Student: A loop glycine stands out in this site, pairing backbone to backbone with a nanobody tryptophan. The target is a carboxymuconolactone decarboxylase-like domain-containing protein from the Bacteroidota/Chlorobiota group.

Target: MPESFAEHQERVREMAREKYPFIPNQIRVLNEHSPAAAETYIATMNAIEDGELAPHEREAVILAISRYNDCHYCARTHAFLGSEAGLSNDAIEAIHRGGLPEEPRLRALVQATRILLDKRGWLDREDIETLDRRSVSRTDLYEINVLIGLKIFSNYVNHVARTEVDEPITQAPNIQEMWPVVGKMKWQGEGEAPKTTYR

Starting nanobody, numbered sequentially: EVQLVESGGGVVQPGGSLRLSCAASGFPLEKHGLSWVRQAPGKGPEWVSYIQRLRGKPRYADSVKGRFTISRDNSKNTLYLQMNSLRPEDTALYYCAKPFPGLIAGLGLLSSQGTLVTVSS

Computed backbone of the complex, before any changes:
């Protein structure tokens, strides 16, 4: 028998429960309207976790993408997850403000992420050689590009849905200390109704 | 039920050695990339080391290269951090993490944890 829409939604909830300590609001809003889209996010994240980037390196890249796209949900969530993965508060704050972390490896990865975003992937030979001299390999570039695609997908879903940050994250003991600029930035989805609504 | 339990910390003098252990239960350790992270008193977390999922490729923060060695024993489902030539600045709470259940400490998955390393003369 073919899987129904509702059966697909339940299978996605099972996948999420296996992966996460609670079903994230981002997955909930995806699954409500497209269990296929929710499944795609979970499966892709699982696959890229097997790549060459370390967890804290992936979090730095995700923060840079999410800041670039002004995603309130992802900026706050991955500030917390990045801290748990070992990113310093200074690195998180620098990336959030559009700057660069001081640690040379993270600095290079964030630079590569922004160049890829700015040029929409149209890196020329000189760009690639410059990044390679900064120890950003072709492997790093492709994994960053996977994260760019995945996070543009999820960032835009969060904009459409006005996804609220998960309560356990907003209540984590160190959020207020870690987020002096992240938690107080005035975004359309934070403390205001969107001005450009689309019904 | 997924758990990561750290042990092996203690008080040592500068130049000493310790071996930290992180025993995993509820999942096979070999199917995940794993990190050691440390947090000194009053400071933010600092990544220490990473071992890649399948091939066990190690990575180290510059501050510990040449002194620390990450490894795992899949038969014991345990991750290790061998710390040599310890310095006072290595004093911290050390914990291991995998990408999601083990990384969300403030959300209840790390119910305790870490193992304290104190390096003092």
């Amino acid at each position: 028998m073919p899987e129904s829409f509702a059966e697909h939604q339940e299978r996605v909830r099972e996948m999420a429960r296996e992966k996460y300590p609670f079903i994230p609001n981002q997955i909930r809003v995806l699954n409500e309207h497209s269990p296929a889209a929710a499944e795609t996010y979970i499966a892709t994240m699982n696959a890229i976790e097997d790549g060459e980037l370390a967890p804290h390196e992936r979090e730095a890249v995700i923060l840079a993408i999410s800041r670039y796209n002004d995603c309130h949900y992802c900026a706050r969530t991955h500030a917390f997850l990045g801290s748990e993965a070992g990113l310093s508060n200074d690195a998180i704050e620098a990336i959030h403000r559009g700057g660069l972390p001081e640690e040379p490896r993270l600095r290079a990865l964030v630079q590569a992420t922004r160049i890829l975003l700015d040029k929409r992937g149209w890196l020329d030979r000189e760009d690639i050689e410059t990044l390679d001299r900064r120890s950003v390999s072709r492997t790093d570039l492709y994994e960053i590009n996977v994260l760019i695609g995945l996070k543009i997908f999820s960032n835009y879903v969060n904009h459409v849905a006005r996804t609220e940050v998960d309560e356990p994250i907003t209540q984590a003991p160190n959020i207020q200390e870690m987020w002096p600029v992240v938690g107080k930035m005035k975004w359309q989805g934070e403390g205001e109704a969107p001005k450009t609504t689309y019904r | 039920e997924v758990q990561l339990v750290e042990s092996g910390g203690g008080v040592v003098q500068p130049g000493g050695s310790l071996r930290l252990s992180c025993a995993a239960s509820g999942f096979p350790l070999e199917k995940h990339g794993l990190s050691w992270v440390r947090q000194a008193p009053g400071k933010g977390p600092e990544w220490v080391s990473y071992i890649q999922r399948l091939r066990g490729k190690p990575r180290y923060a510059d501050s510990v290269k040449g002194r620390f060695t990450i490894s795992r024993d899949n038969s014991k489902n345990t991750l290790y951090l061998q710390m040599n030539s310890l310095r006072p600045e290595d004093t911290a709470l050390y914990y291991c993490a995998k990408p999601f259940p083990g990384l969300i400490a403030g959300l209840g998955l790390l119910s305790s944890q870490g193992t304290l390393v104190t390096v003092s003369s």

Tutor: Every structure and binding effect here is a computational judgment of a predicted interface, not a measurement. Each mutant builds on, and is compared with, the best design so far.

Student: Is the binder with p.Ala105Ile expected to keep, gain or lose binding?

Tutor: Likely to gain, so it carries forward. Neither side chain touches the target steadily, so contacts don't explain why.

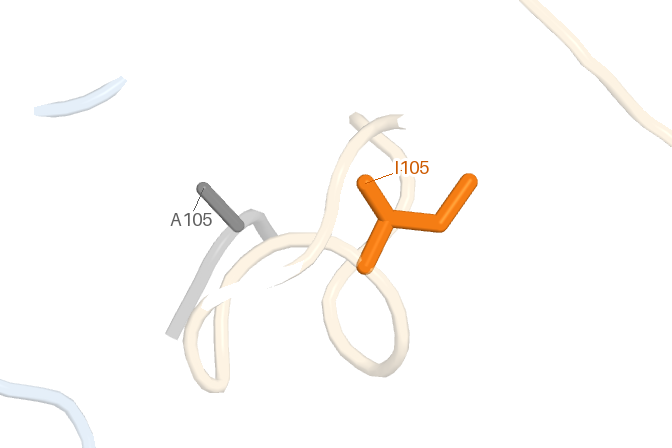
p.Ala105Ile, old side chain gray overlaid on new in orange, with no target residue (otherwise blue) close enough to draw. Dashes in these pictures mark polar contacts in a single prediction; the description keeps to bonds found in a majority of the models.

Student: Does p.Gln52Arg + p.Arg53Ser outperform the best design so far?

Tutor: No, predicted binding is on par, and neither is kept. Arg52 trades a hydrogen bond to target Gly51's backbone for a salt bridge with target Glu52, while Ser53 reduces a bridge with target Asp50 to a hydrogen bond. These may cancel.

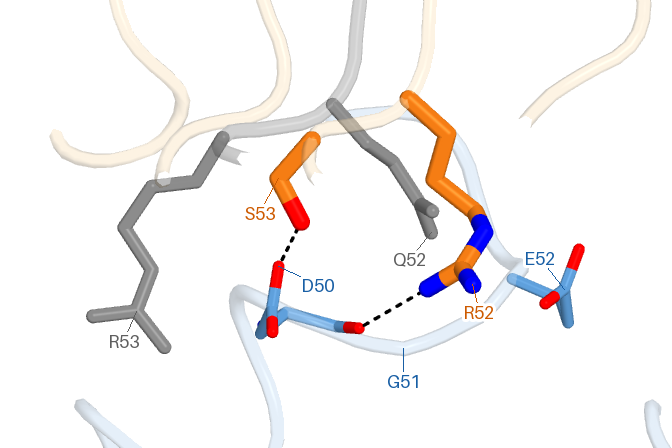
p.Gln52Arg + p.Arg53Ser beside target Asp50, Gly51 and Glu52.

Student: Consider p.Arg53Tyr + p.Phe100Tyr. Does it raise, lower or preserve binding?

Tutor: It lowers predicted binding. Arg53 had bridged to target Asp50, and Phe100 lay against target Tyr20, Pro21 and Leu81. The mutant cannot be placed reliably, so its contacts are unknown.

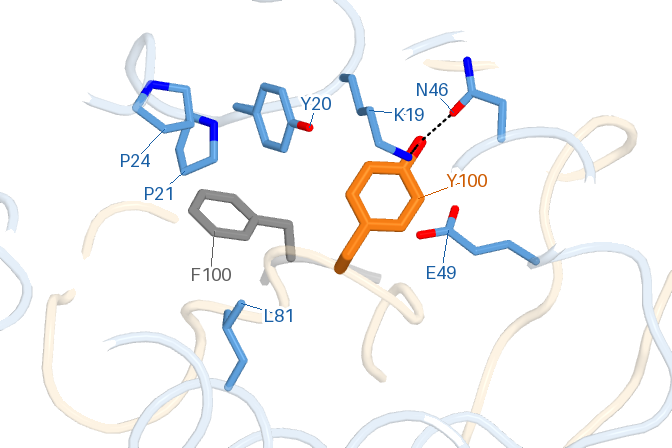
p.Phe100Tyr beside target Tyr20, Pro21 and Leu81.

Student: Does p.Phe100Tyr + p.Gly102Leu help or hurt?

Tutor: It is predicted to help, and both stay. Tyr100 retains target Tyr20 and Leu81 and adds Lys19 and Glu49, polar neighbours that may suit its hydroxyl. Leu102 grazes target Pro21. This hints that the previous loss involved replacing Arg53.

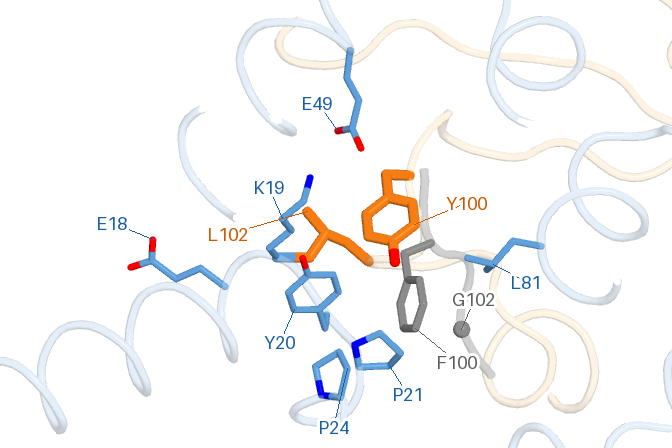
p.Phe100Tyr + p.Gly102Leu near target Lys19, Tyr20, Pro21 and Glu49.

Student: Is p.Tyr50Asp + p.Arg59Thr predicted to strengthen or weaken binding?

Tutor: Predicted to weaken it. The binder shifts, losing Tyr50's packing against target Ala54 and Pro55 and Arg59's salt bridge with target Glu57. Neither shorter replacement finds a lasting partner.

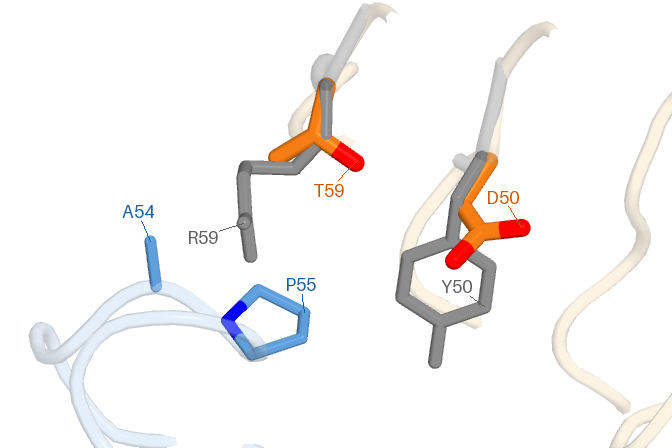
p.Tyr50Asp + p.Arg59Thr overlaid near target Ala54 and Pro55.

Student: Weaker or stronger: the binder with p.Arg53Val + p.Gly106Ala?

Tutor: Much weaker, as modelled. Valine cannot keep the salt bridge to target Asp50, and Ala106, like the glycine, only skims the surface. The binder moves, and its framework loses packing with target His56, Ser83 and Gly86.

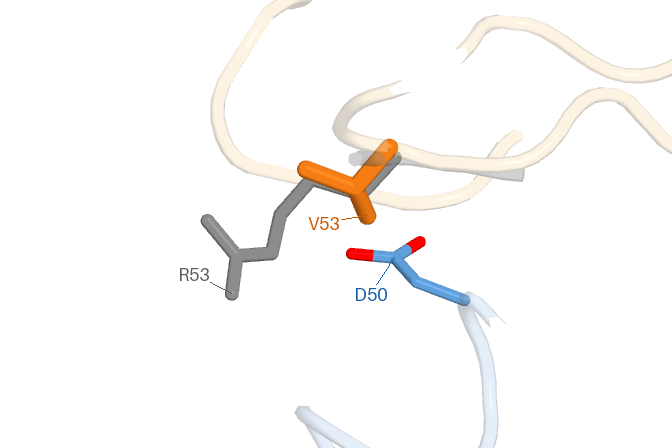
p.Arg53Val overlaid beside target Asp50.

Student: Should p.Arg55Lys + p.Arg59Asn keep, gain or lose binding?

Tutor: Likely to lose a great deal. The arginines had paired with target Glu52 and Glu57, respectively. Disturbing those charge pairs may be responsible, but no dependable pose emerges to check.

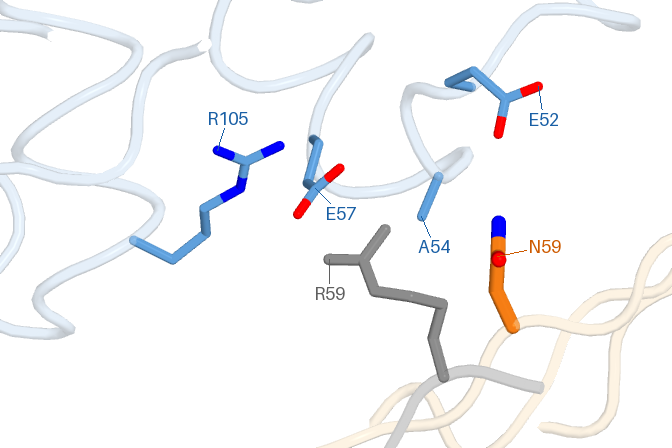
p.Arg59Asn near target Glu52, Glu57 and Arg105.

Student: Does p.Tyr50Leu + p.Leu102Asp outperform the best design so far?

Tutor: No, it is predicted to underperform badly, and its placement is uncertain. It removes the ring lying on target Ala54 and Pro55 and puts a charge where leucine brushed target Pro21. Either could suit those nonpolar surfaces poorly.

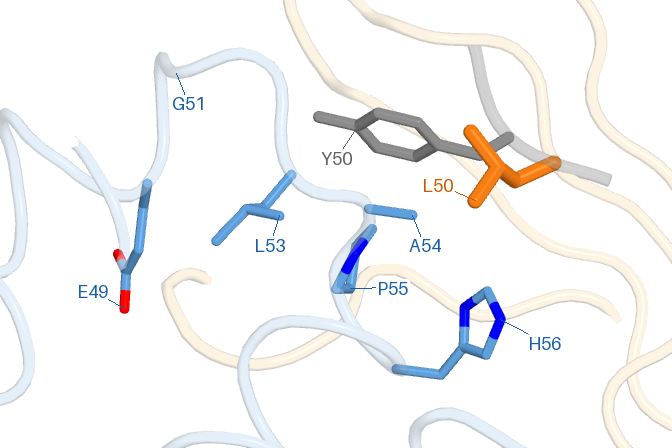
p.Tyr50Leu near target Ala54, Pro55 and His56.

Student: Consider p.Leu54Arg + p.Pro101Ser. Is binding raised, lowered or preserved?

Tutor: Raised in the prediction, and both carry forward. Arg54 forms a salt bridge with target Asp50, where leucine had no stable contact. The pose shifts, position 101 leaves target Tyr20, and binder residues 100 to 102 make backbone hydrogen bonds to target Glu84. Replacing proline frees a backbone NH, which may enable this.

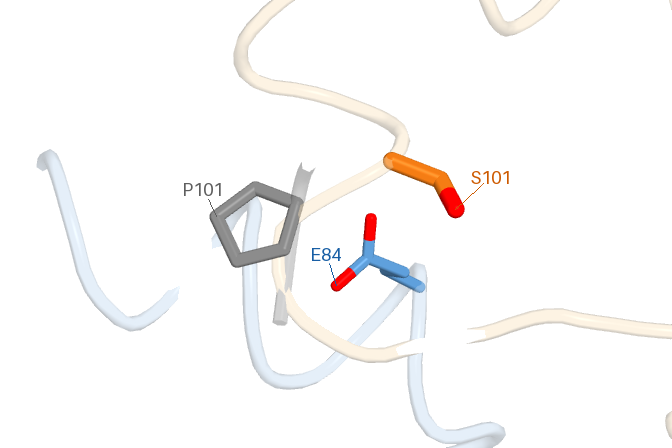
p.Pro101Ser overlaid beside target Glu84.

Student: Does p.Arg54Leu + p.Tyr100Thr help or hurt?

Tutor: It hurts predicted binding greatly. Position 54 loses its bridge to target Asp50, and Thr100 offers only a backbone hydrogen bond to target Lys19 in place of the ring's broad packing. The bonds from positions 100 to 102 to target Glu84 also go.

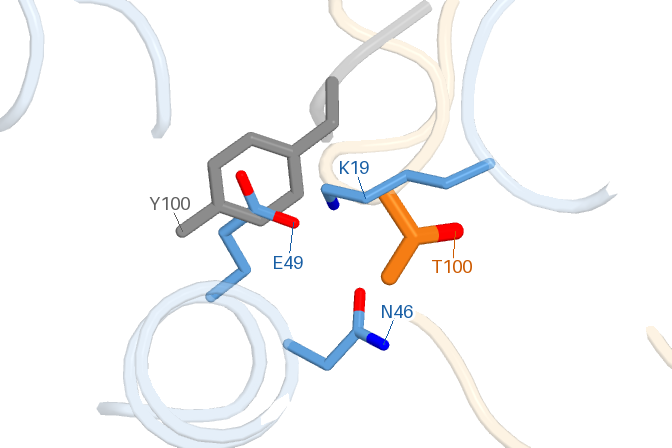
p.Tyr100Thr overlaid near target Lys19, Asn46 and Glu49.

Student: Would p.Lys98Asn + p.Leu102Tyr strengthen or weaken binding?

Tutor: It is predicted to weaken it. Asn98 loses a faint contact with target Glu84. Tyr102 settles against target Pro21 and Leu81, the pose shifts, and the three backbone bonds to Glu84 vanish. Perhaps the larger ring displaces the binder's loop.

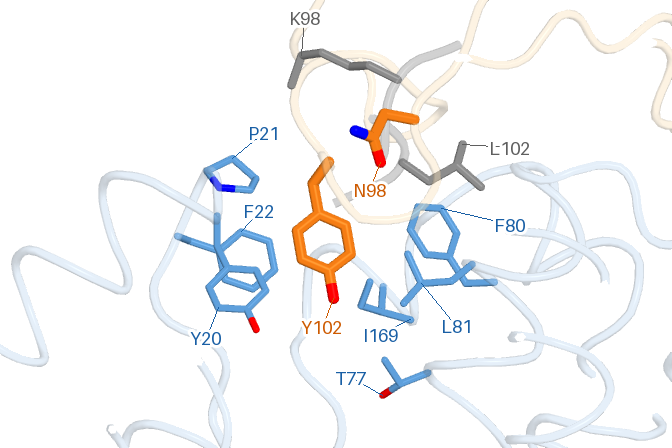
p.Lys98Asn + p.Leu102Tyr with target Pro21, Phe80 and Leu81.

Student: Weaker or stronger with p.Pro99Gly + p.Leu103Ile?

Tutor: Far weaker, by computation. Ile103 keeps much of leucine's hydrophobic contact, and Gly99 loses only a light touch on target Glu84. But the binder shifts, and its Trp47 loses target His56 and the backbone bond with target Gly86. Glycine's flexibility may contribute.

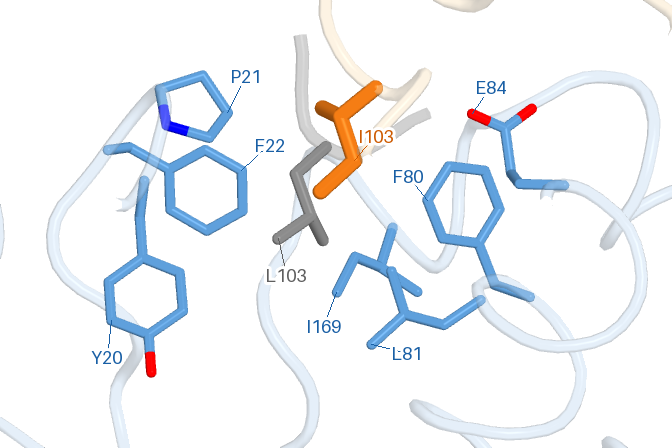
p.Leu103Ile among target Pro21, Phe22, Phe80 and Ile169.

Student: Is p.Ile104Arg + p.Leu107Tyr expected to keep, gain or lose binding?

Tutor: Likely to gain, and both are kept. Tyr107 rests against target Gln171, where leucine held nothing steadily. Arg104 gives up target Pro21 and just grazes target Met178. The tyrosine's reach is a plausible reason, though neither substitution is tested alone.

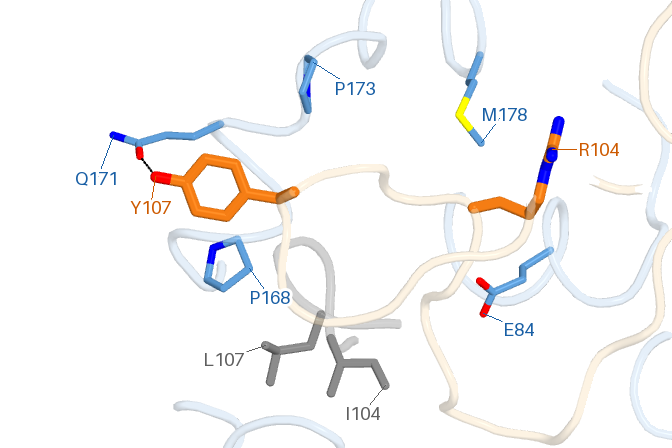
p.Ile104Arg + p.Leu107Tyr overlaid near target Gln171 and Met178.

Student: Does p.Arg53Phe + p.Leu110Val outperform the best design so far?

Tutor: No, predicted binding is level, so neither stays. Phe53 replaces the salt bridge to target Asp50 with packing, perhaps tolerable because binder Arg54 can supply the charge. Position 110 has no steady contact either way.

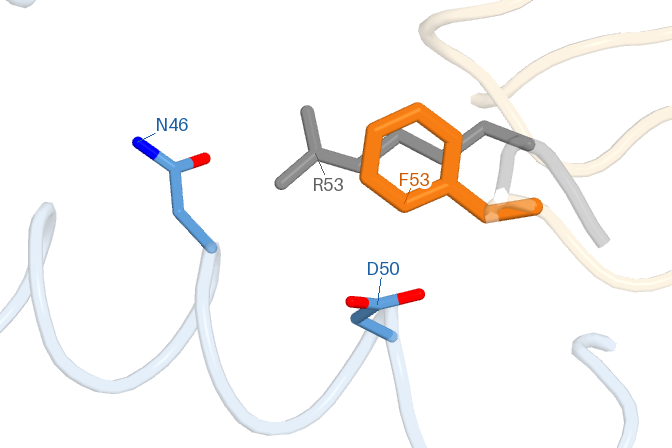
p.Arg53Phe beside target Asn46 and Asp50.

Student: Consider p.Tyr100Ser + p.Leu109Tyr. Does it raise, lower or preserve binding?

Tutor: It lowers modelled binding. Ser100 still hydrogen bonds to target Glu49 but loses the packing against target Lys19, Tyr20 and Leu81, suggesting that a hydroxyl alone is insufficient. Position 109 remains unengaged.

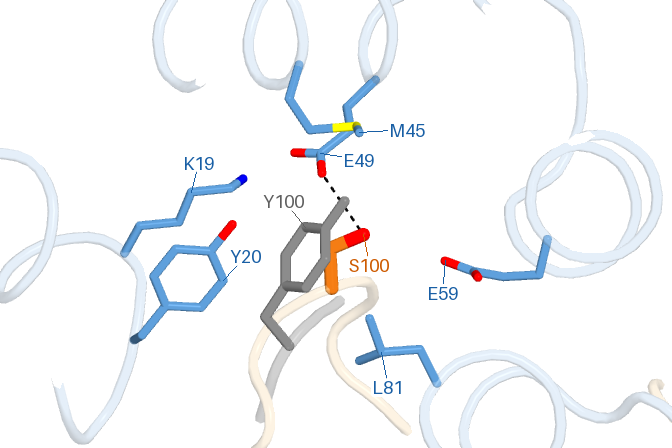
p.Tyr100Ser near target Lys19, Tyr20, Glu49 and Leu81.

Student: Does p.Tyr100Asn + p.Ser101Trp help or hurt?

Tutor: It is expected to hurt. Asn100 retains target Tyr20 and Glu49, and Trp101 covers target Lys19 and Tyr20, where serine made only glancing contacts elsewhere. Neither replaces the tyrosine's contact with target Leu81, which may matter.

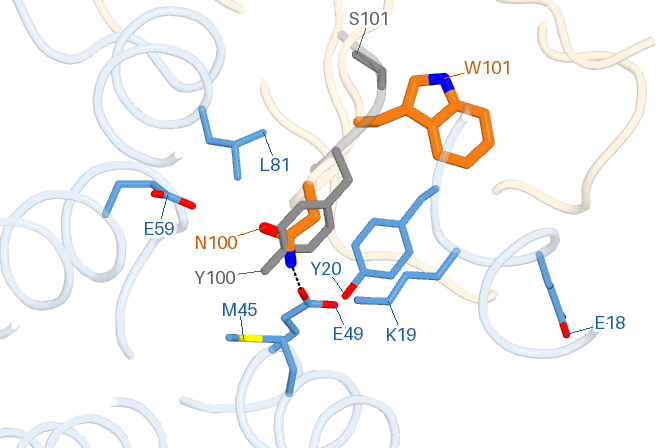
p.Tyr100Asn + p.Ser101Trp near target Lys19, Tyr20 and Glu49.

Student: Is p.Tyr100Gly + p.Arg104Leu predicted to strengthen or weaken binding?

Tutor: Predicted to weaken it. Leu104 leaves target Met178, and both new residues make backbone hydrogen bonds to target Glu84. That apparently cannot repay losing the tyrosine's packing and its bond to target Glu49.

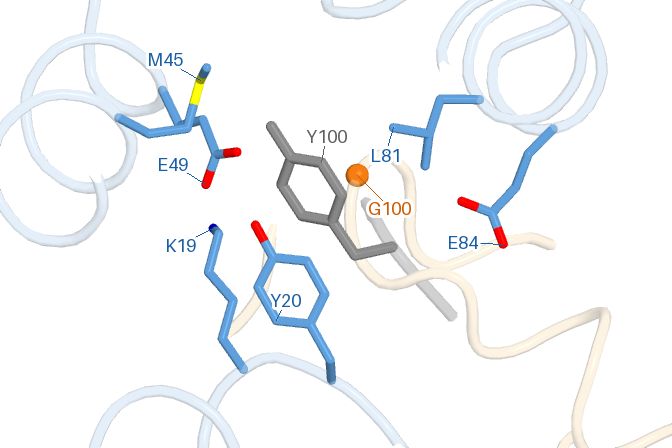
p.Tyr100Gly near target Tyr20, Glu49 and Glu84.

Student: Which design is best overall?

Tutor: The one with p.Leu54Arg + p.Phe100Tyr + p.Pro101Ser + p.Gly102Leu + p.Ile104Arg + p.Ala105Ile + p.Leu107Tyr. It is predicted to bind far better than the start, with a confidently modelled interface.

Its sequence: EVQLVESGGGVVQPGGSLRLSCAASGFPLEKHGLSWVRQAPGKGPEWVSYIQRRRGKPRYADSVKGRFTISRDNSKNTLYLQMNSLRPEDTALYYCAKPYSLLRIGYGLLSSQGTLVTVSS

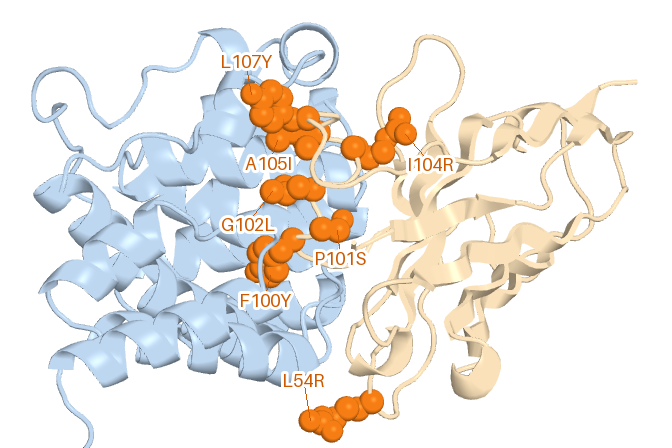
The final complex, target pale blue and binder pale orange, with substituted side chains as orange spheres.

Student: What does this target want from a binder?

Tutor: The predictions favor tyrosine at binder position 100, packing against target Lys19, Tyr20 and Leu81 while hydrogen bonding to Glu49. Nearby, they favor a loop that offers backbone to target Glu84, with hydrophobic Leu102 and Ile105 against target Phe80 and Tyr107 reaching target Gln171.

They also favor positive charge facing the acidic stretch: binder Arg53 and Arg54 at target Asp50, and binder Arg59 at target Glu57. The binder's aromatic Trp47 and Tyr50 cover target Ala54 to His56, and Trp47 pairs backbones with target Gly86.

They disfavor shrinking binder Tyr100, replacing Tyr50 or Arg59, leaving positions 52 to 54 without an arginine, and loop changes that pull the framework off the target. Those warnings come from paired substitutions, so each position's share remains an inference.